Designing a minibinder against a thiol:disulfide interchange protein

The target was the thiol:disulfide interchange protein from Mycetohabitans rhizoxinica.

Target sequence: MHFDKRGVDFSTLPLDDTLRSVNGDGDGDGDGSRRIVVFSDPYCSYCKTLEHRLAGQPDATVYTFLYPILTPGSKTMAARIWCASNRTGPWSTWMLENRAQPPVAASCDATAAVLARNLIVGHKLRVMGTPTLILSNGQRINRMPSAAELEQALAVAGEPSHTASTR

Starting binder sequence: DTEAFDKFSEEAEELLEELRERFAKGDTDDLEEQVKKFLAKYFDDEEKEEIFHLLRLYGPDNFEEFIAFLKFLLEDFAEDKLNQ

Modelled complex:
Amino acid sequence: MHFDKRGVDFSTLPLDDTLRSVNGDGDGDGDGSRRIVVFSDPYCSYCKTLEHRLAGQPDATVYTFLYPILTPGSKTMAARIWCASNRTGPWSTWMLENRAQPPVAASCDATAAVLARNLIVGHKLRVMGTPTLILSNGQRINRMPSAAELEQALAVAGEPSHTASTR
Amino acid sequence: DTEAFDKFSEEAEELLEELRERFAKGDTDDLEEQVKKFLAKYFDDEEKEEIFHLLRLYGPDNFEEFIAFLKFLLEDFAEDKLNQ
Repeated sequence: MHFDKRGVDFSTLPLDDTLRSVNGDGDGDGDGSRRIVVFSDPYCSYCKTLEHRLAGQPDATVYTFLYPILTPGSKTMAARIWCASNRTGPWSTWMLENRAQPPVAASCDATAAVLARNLIVGHKLRVMGTPTLILSNGQRINRMPSAAELEQALAVAGEPSHTASTR
Repeated sequence: DTEAFDKFSEEAEELLEELRERFAKGDTDDLEEQVKKFLAKYFDDEEKEEIFHLLRLYGPDNFEEFIAFLKFLLEDFAEDKLNQ
């Protein structure tokens, strides 16, 4: 696995342009402190596998940039998901269950702006493929991780800052 | 530099308006060439190629989408270059 040694400043990411999923309130003692950003294409098979793994993470908050780079249909599906009410629900049913999404309503005109910004953000971060993951500590994973690698990355990134710094 | 970015923004809006006027007349054959001439004023060859790569990757479905995405690209690349 390779990542950019200079890291990513997680606090600068435009999370309002993401789909947000919080898994910290289901089954345990999660508090949503473990955060991960994912660049994902709705027709990427590794991205769909990753969604299944993330659904099994009880203490993770996942921010997904829709990143339609694989097929012309990717942009169409991303638009359908972004324009749906409760966007994260349609994303999950598409990625986990392949449930078709309705065409974009004519009144939804914000999709081009969001998807354009996502491609620009990914370009600036050198996101060349999907999935690409960025942890809250700036660690970057440029491929689909194993379940063990994902849990390790989330655990390390979720540690309090005083254990990582003497300041 | 705020002054450089403001001048760029004004010229970019002039480009976008001219593209709209040409499109409205059905005069679409040289739109890419107009964009290339504008980019040559502000960006090196690598930056220009990145802009066109992103245009192709996004794949706008119609003219309005093309204009919106082009505007975002121009502003983003200029901000990184001119607005330090």

All structures and binding outcomes here are computer predictions, not laboratory measurements.

The first variant, L54I/L57V/P60H, was predicted to destabilize the complex, and it could not be placed reliably on the target. In the binder's third helix, Leu54 had rested against the target's His123 and Leu57 against its Ile69, while Pro60, in the following loop, only grazed target Lys75. Isoleucine and valine branch close to the backbone and may have fitted less well than leucine, though no single substitution could be blamed. The starting design remained the running best.

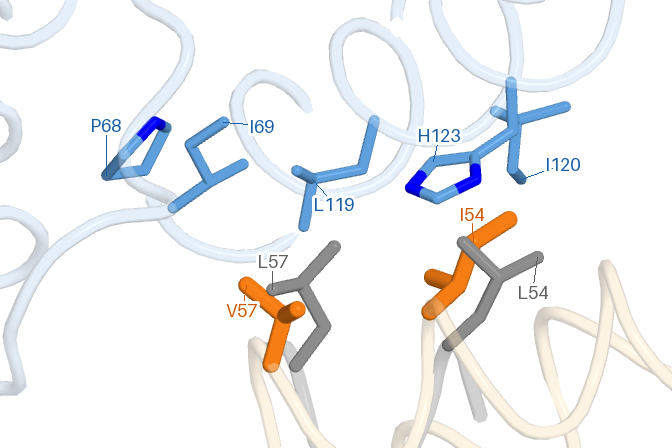
L54I and L57V near target Ile69, Leu119 and His123, with old side chains in gray, new ones in orange and target residues in blue. Dashes in these pictures mark polar contacts in a single prediction; the text goes by what most predictions agree on, which may be fewer bonds.

E50I/L73E/F77V was also predicted to destabilize the complex, again leaving the binding position uncertain. Binder Glu50 had lain against target His123, which Phe77 scarcely reached. Leu73, in the fourth helix, had covered target Ile120, and a charged glutamate beside that hydrophobic side chain was one plausible cost.

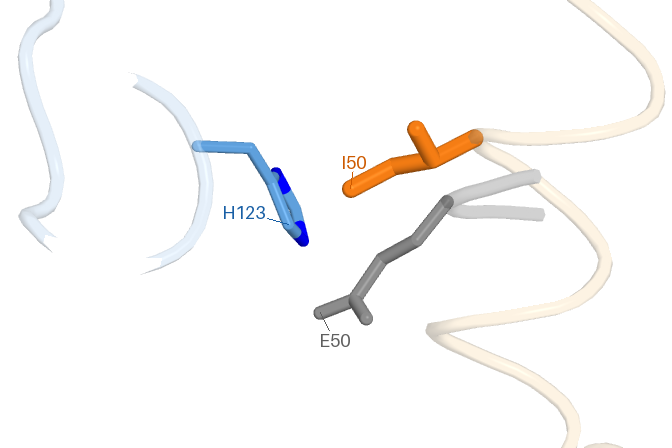
E50I beside target His123, with the variant overlaid on the earlier design's pose.

D61E left predicted stability about the same and was not kept. Asp61, in the binder's loop, had formed a salt bridge with target Lys75, whereas the longer glutamate only brushed it. That bridge seemed to contribute little by itself.

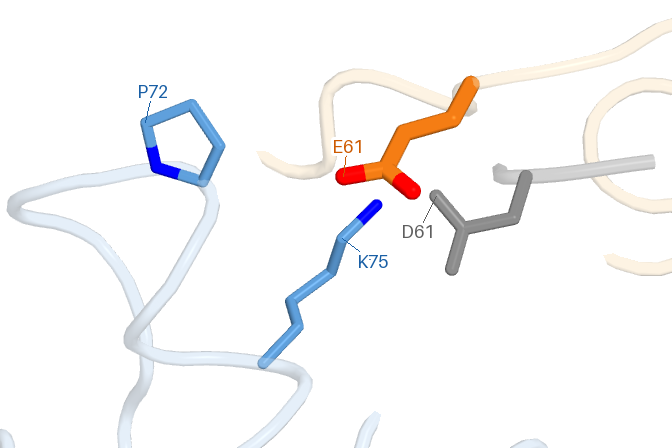
D61E near target Pro72 and Lys75.

For P60E/L73D/D76S, the prediction was a less stable complex with no dependable binding position. Another acid had replaced the binder's Leu73 next to target Ile120. Binder Asp76 had both touched Ile120 and paired with target Lys124, and a short, neutral serine could supply no such charge pair. Either change, or the loss of the loop's rigid proline, could have mattered.

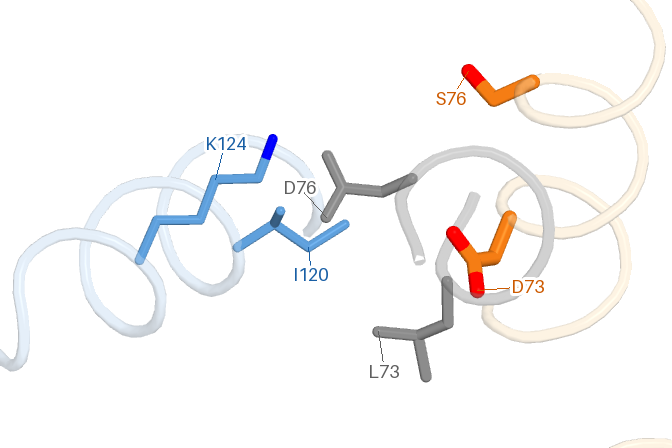
L73D and D76S near target Ile120 and Lys124, overlaid on the earlier design's pose.

F72I was predicted to stabilize the complex and became the running best. In the binder's fourth helix, Phe72 had contacted target Ala113, and isoleucine reached both Ala113 and Ala116. Elsewhere, binder Leu54 and Leu57 gained contact with target Leu119, and Tyr58 with Ala112. Alanines leave little room between packed helices, so shedding the bulky ring probably let the binder settle more snugly.

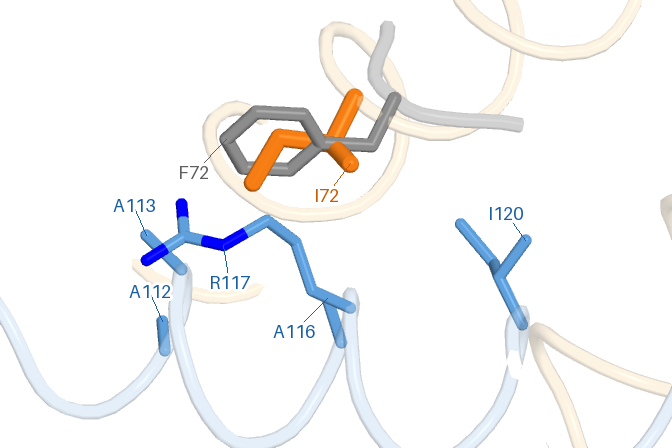
F72I facing target Ala112, Ala113, Ala116, Arg117 and Ile120.

With L54V/G59S/D80S, predicted stability fell below that of the running best. The shorter Val54 kept target His123 but lost Leu119, and serine, like the glycine before it, hardly met Lys75. Ser80 reduced a salt bridge with target Lys124 to a hydrogen bond. Binder Leu57 also came away from target Ile69, and Tyr58 from Leu115, suggesting that thinner hydrophobic packing was part of the cost.

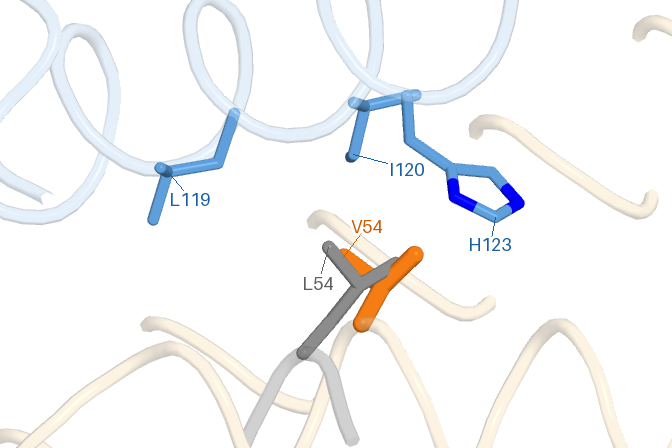
L54V near target Leu119, Ile120 and His123.

G59L/F69L/D76N was predicted to destabilize the complex as well. Binder Leu59 gained a backbone hydrogen bond to target Lys75, and Leu69 stayed on Ala116 as the phenylalanine had. Asn76 still touched target Ile120, but offered Lys124 a neutral hydrogen bond in place of a salt bridge. The missing charge was the clearest loss, although the smaller side chain at binder position 69 may have contributed.

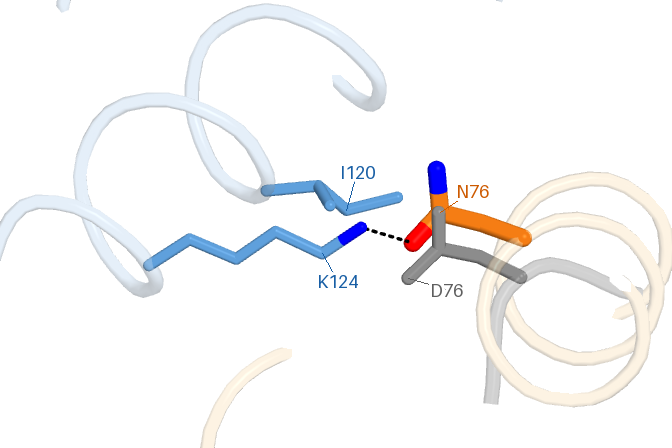
D76N beside target Ile120 and Lys124.

Y58F/G59A/A68I gave a predicted gain in stability, and all three substitutions were carried forward. Phe58, at the end of the third helix, kept the tyrosine's contacts with target Lys75, Ala112, Leu115 and Leu119, and added Ala116. Both it and Ala59 made backbone hydrogen bonds to Lys75. In the fourth helix, Ile68 reached target Ala112 and Ala113, where alanine had made no lasting contact. Binder Phe69 gained Ile120, while Leu54 lost Leu119. Dropping a hydroxyl and adding nonpolar bulk probably suited this greasy surface, but the credit belonged to the group.

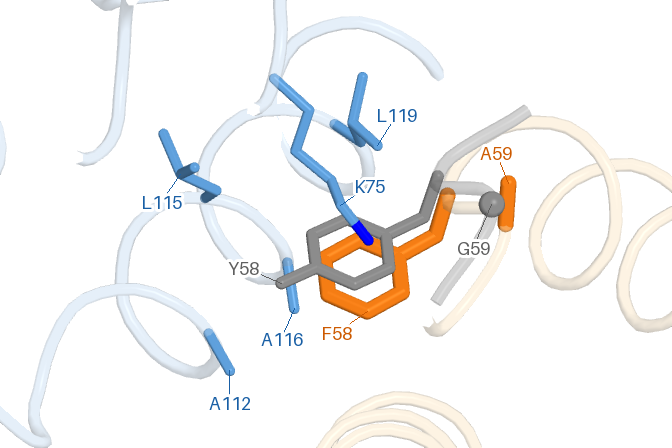
Y58F and G59A near target Lys75, Ala112, Leu115, Ala116 and Leu119.

H53Y made no appreciable difference to predicted stability and was set aside. Binder His53, in the third helix, had had no regular partner on the target, and tyrosine reached His123. An extra contact there was apparently not enough to help.

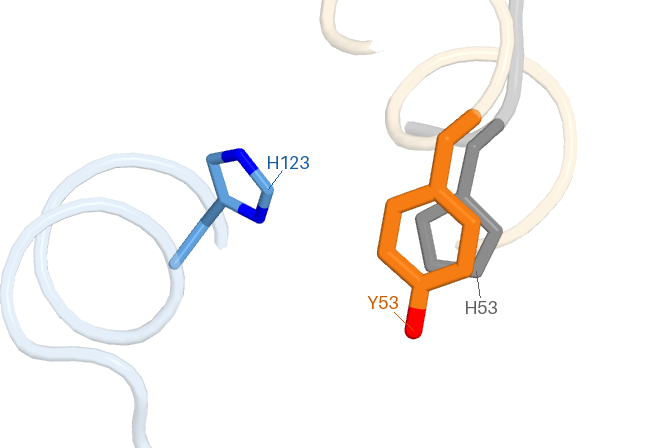
H53Y beside target His123.

D61E, now made on the updated running best, was again predicted to neither stabilize nor destabilize the complex. The glutamate lay against target Lys75 without forming the salt bridge, which reinforced the impression that this pairing was optional. Asp61 stayed.

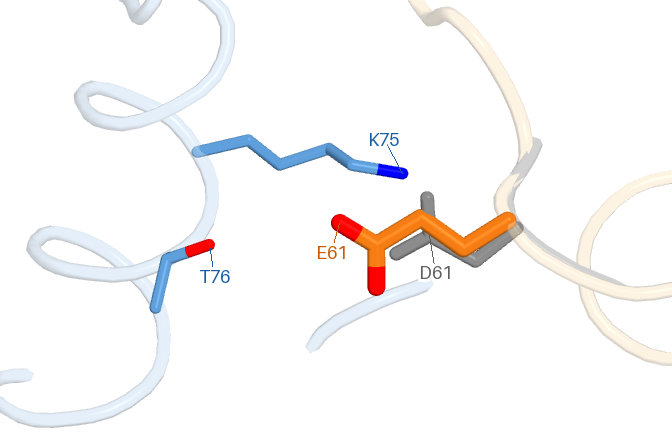
D61E near target Lys75 and Thr76.

E50N/E65N/F69I was predicted to destabilize the complex severely. Binder Asn50 preserved the contact with target His123. In the fourth helix, Asn65 still touched Ala112 but gave up the salt bridge to Lys75, and Ile69 held Ala116 but not Ile120. Binder Asp61 lost its own bridge to Lys75, though Leu54 regained Leu119. Leaving the lysine without either acidic partner may have cost much more than removing one, and the loss of the phenylalanine ring may have added to it.

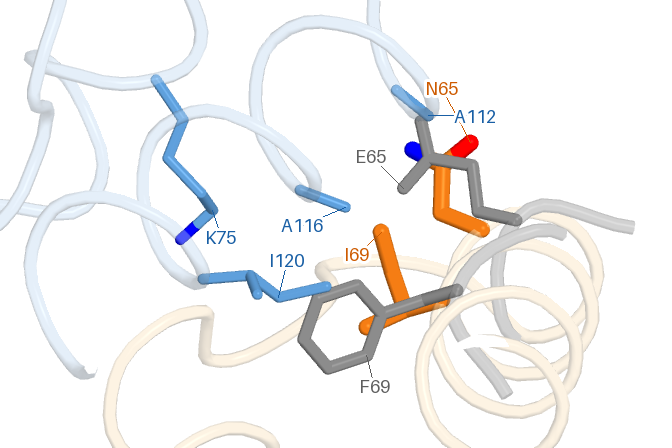
E65N and F69I near target Lys75, Ala112, Ala116 and Ile120.

A4E/E46Q/F77Y was predicted to stabilize the complex and took over as the running best. None of these positions, in the binder's first, third and fourth helices, touched the target consistently before or after. Binder Leu54 picked up target Leu119, while Leu57 lost it and Phe69 lost Ile120. The contacts did not explain the gain.

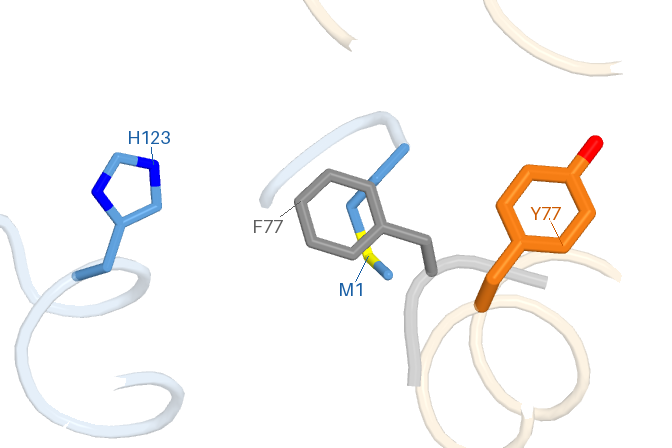
F77Y near target Met1 and His123.

F58Y/A59P/E65F brought a large predicted loss of stability. The binder shifted, and Tyr58 left target Ala112, Leu115 and Ala116, keeping Leu119 while touching the target's Ile69 and hydrogen bonding to its Tyr67. Pro59 retained the backbone bond to Lys75. Phe65 lay against Lys75 and Ala112 but could not form a salt bridge, and Asp61 lost its bridge too. Binder Phe69 and Ile72 gained Ile120, but Glu50 and Leu54 lost His123 and Leu119, respectively. Tyrosine at position 58 had been workable earlier, so the stiff proline or the unpaired lysine seemed likelier causes.

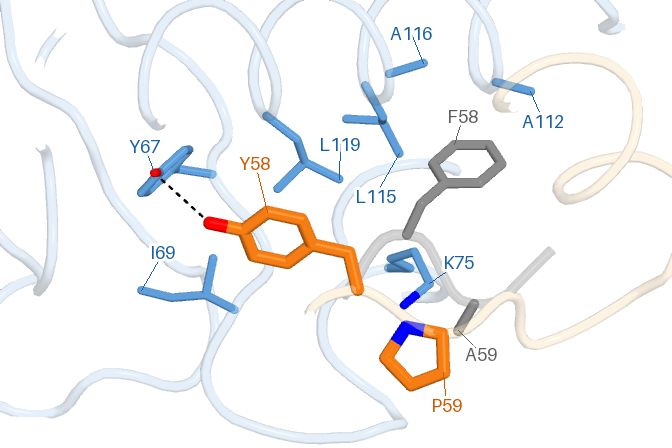
F58Y and A59P near target Tyr67, Ile69, Lys75, Ala112, Leu115, Ala116 and Leu119.

E47Q/Y77M/D80I left the predicted stability essentially unchanged and was not adopted. Binder positions 47 and 77 remained without a lasting target contact, and Leu57 replaced Leu54 on target Leu119. Ile80 abandoned the salt bridge to target Lys124 and only skimmed Met1. That bridge appeared dispensable, perhaps because binder Asp76 still served the same lysine.

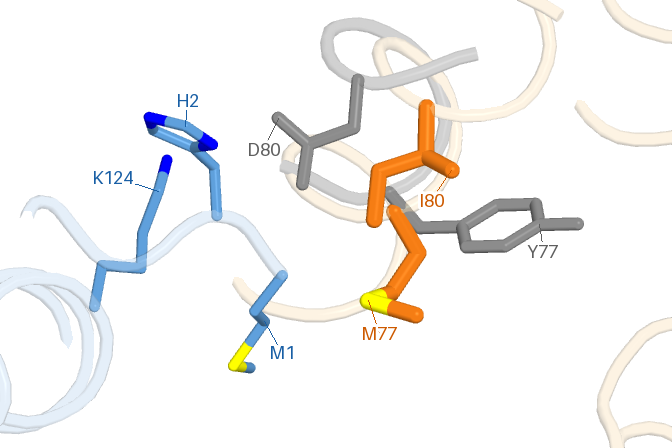
Y77M and D80I near target Met1, His2 and Lys124.

L15F/D27E/L73A was predicted to stabilize the complex and became the running best. Binder positions 15 and 27, in the first helix and a loop, stayed clear of the target. Ala73 made only glancing contact with target Ile120, which the leucine had covered, but binder Leu54 now reached it. Leu57 regained target Leu119, and Tyr77 settled against Lys124, where Asp76 lost its packing but kept its salt bridge. The smaller residue may have made room for its neighbors, though the distant substitutions could also have helped.

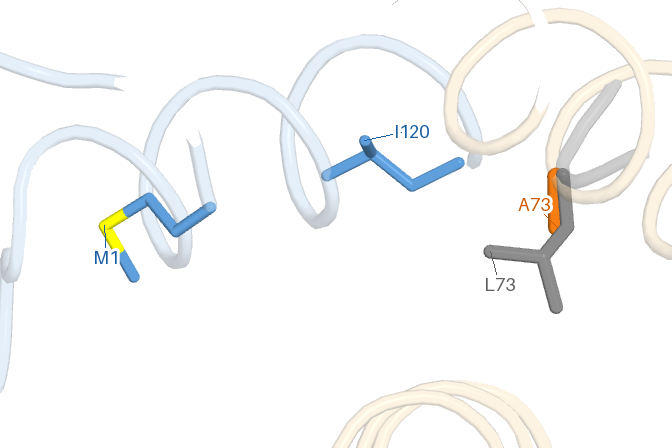
L73A near target Met1 and Ile120.

That variant was the best overall, predicted to form a far more stable complex than the starting design, with a confidently modelled interface. It carried A4E/L15F/D27E/E46Q/Y58F/G59A/A68I/F72I/L73A/F77Y.

Final binder sequence: DTEEFDKFSEEAEEFLEELRERFAKGETDDLEEQVKKFLAKYFDDQEKEEIFHLLRLFAPDNFEEFIIFLKIALEDYAEDKLNQ

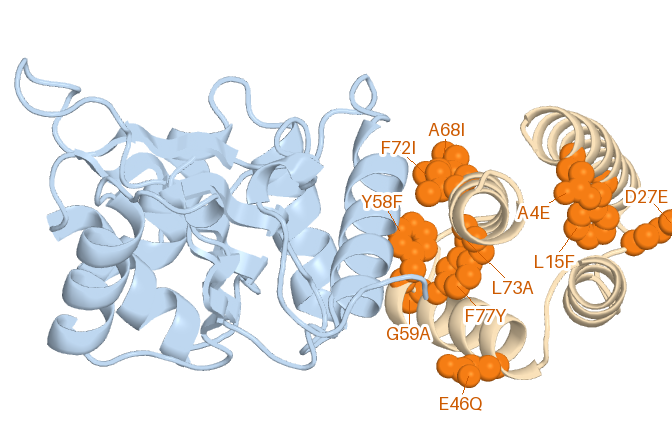
The final complex, with the target in pale blue, the binder in pale orange and side chains that differ from the start as orange spheres.

The predictions favor a binder that covers the target's hydrophobic helical face, from Ala112 to Ile120, with well-fitted nonpolar side chains. Leucines at binder positions 54 and 57 span target Ile69, Leu119, Ile120 and His123, and Phe58 lies across Ala112, Leu115, Ala116 and Leu119. Isoleucines at 68 and 72 suit the alanine patch, with F72I the only gain traced to a single substitution. Alanine works at 73, and also at 59, where the backbone bonds to target Lys75.

Around that core, the predictions favor acids facing the target's lysines, Glu65 for Lys75 and Asp76 for Lys124, while the bridges from Asp61 and Asp80 look more expendable. The changes to avoid, each seen only alongside others, are neutralizing binder position 65 or 76, putting an acid at 73, swapping the leucines at 54 and 57 for valine or isoleucine, shrinking Phe69 and placing proline at 59.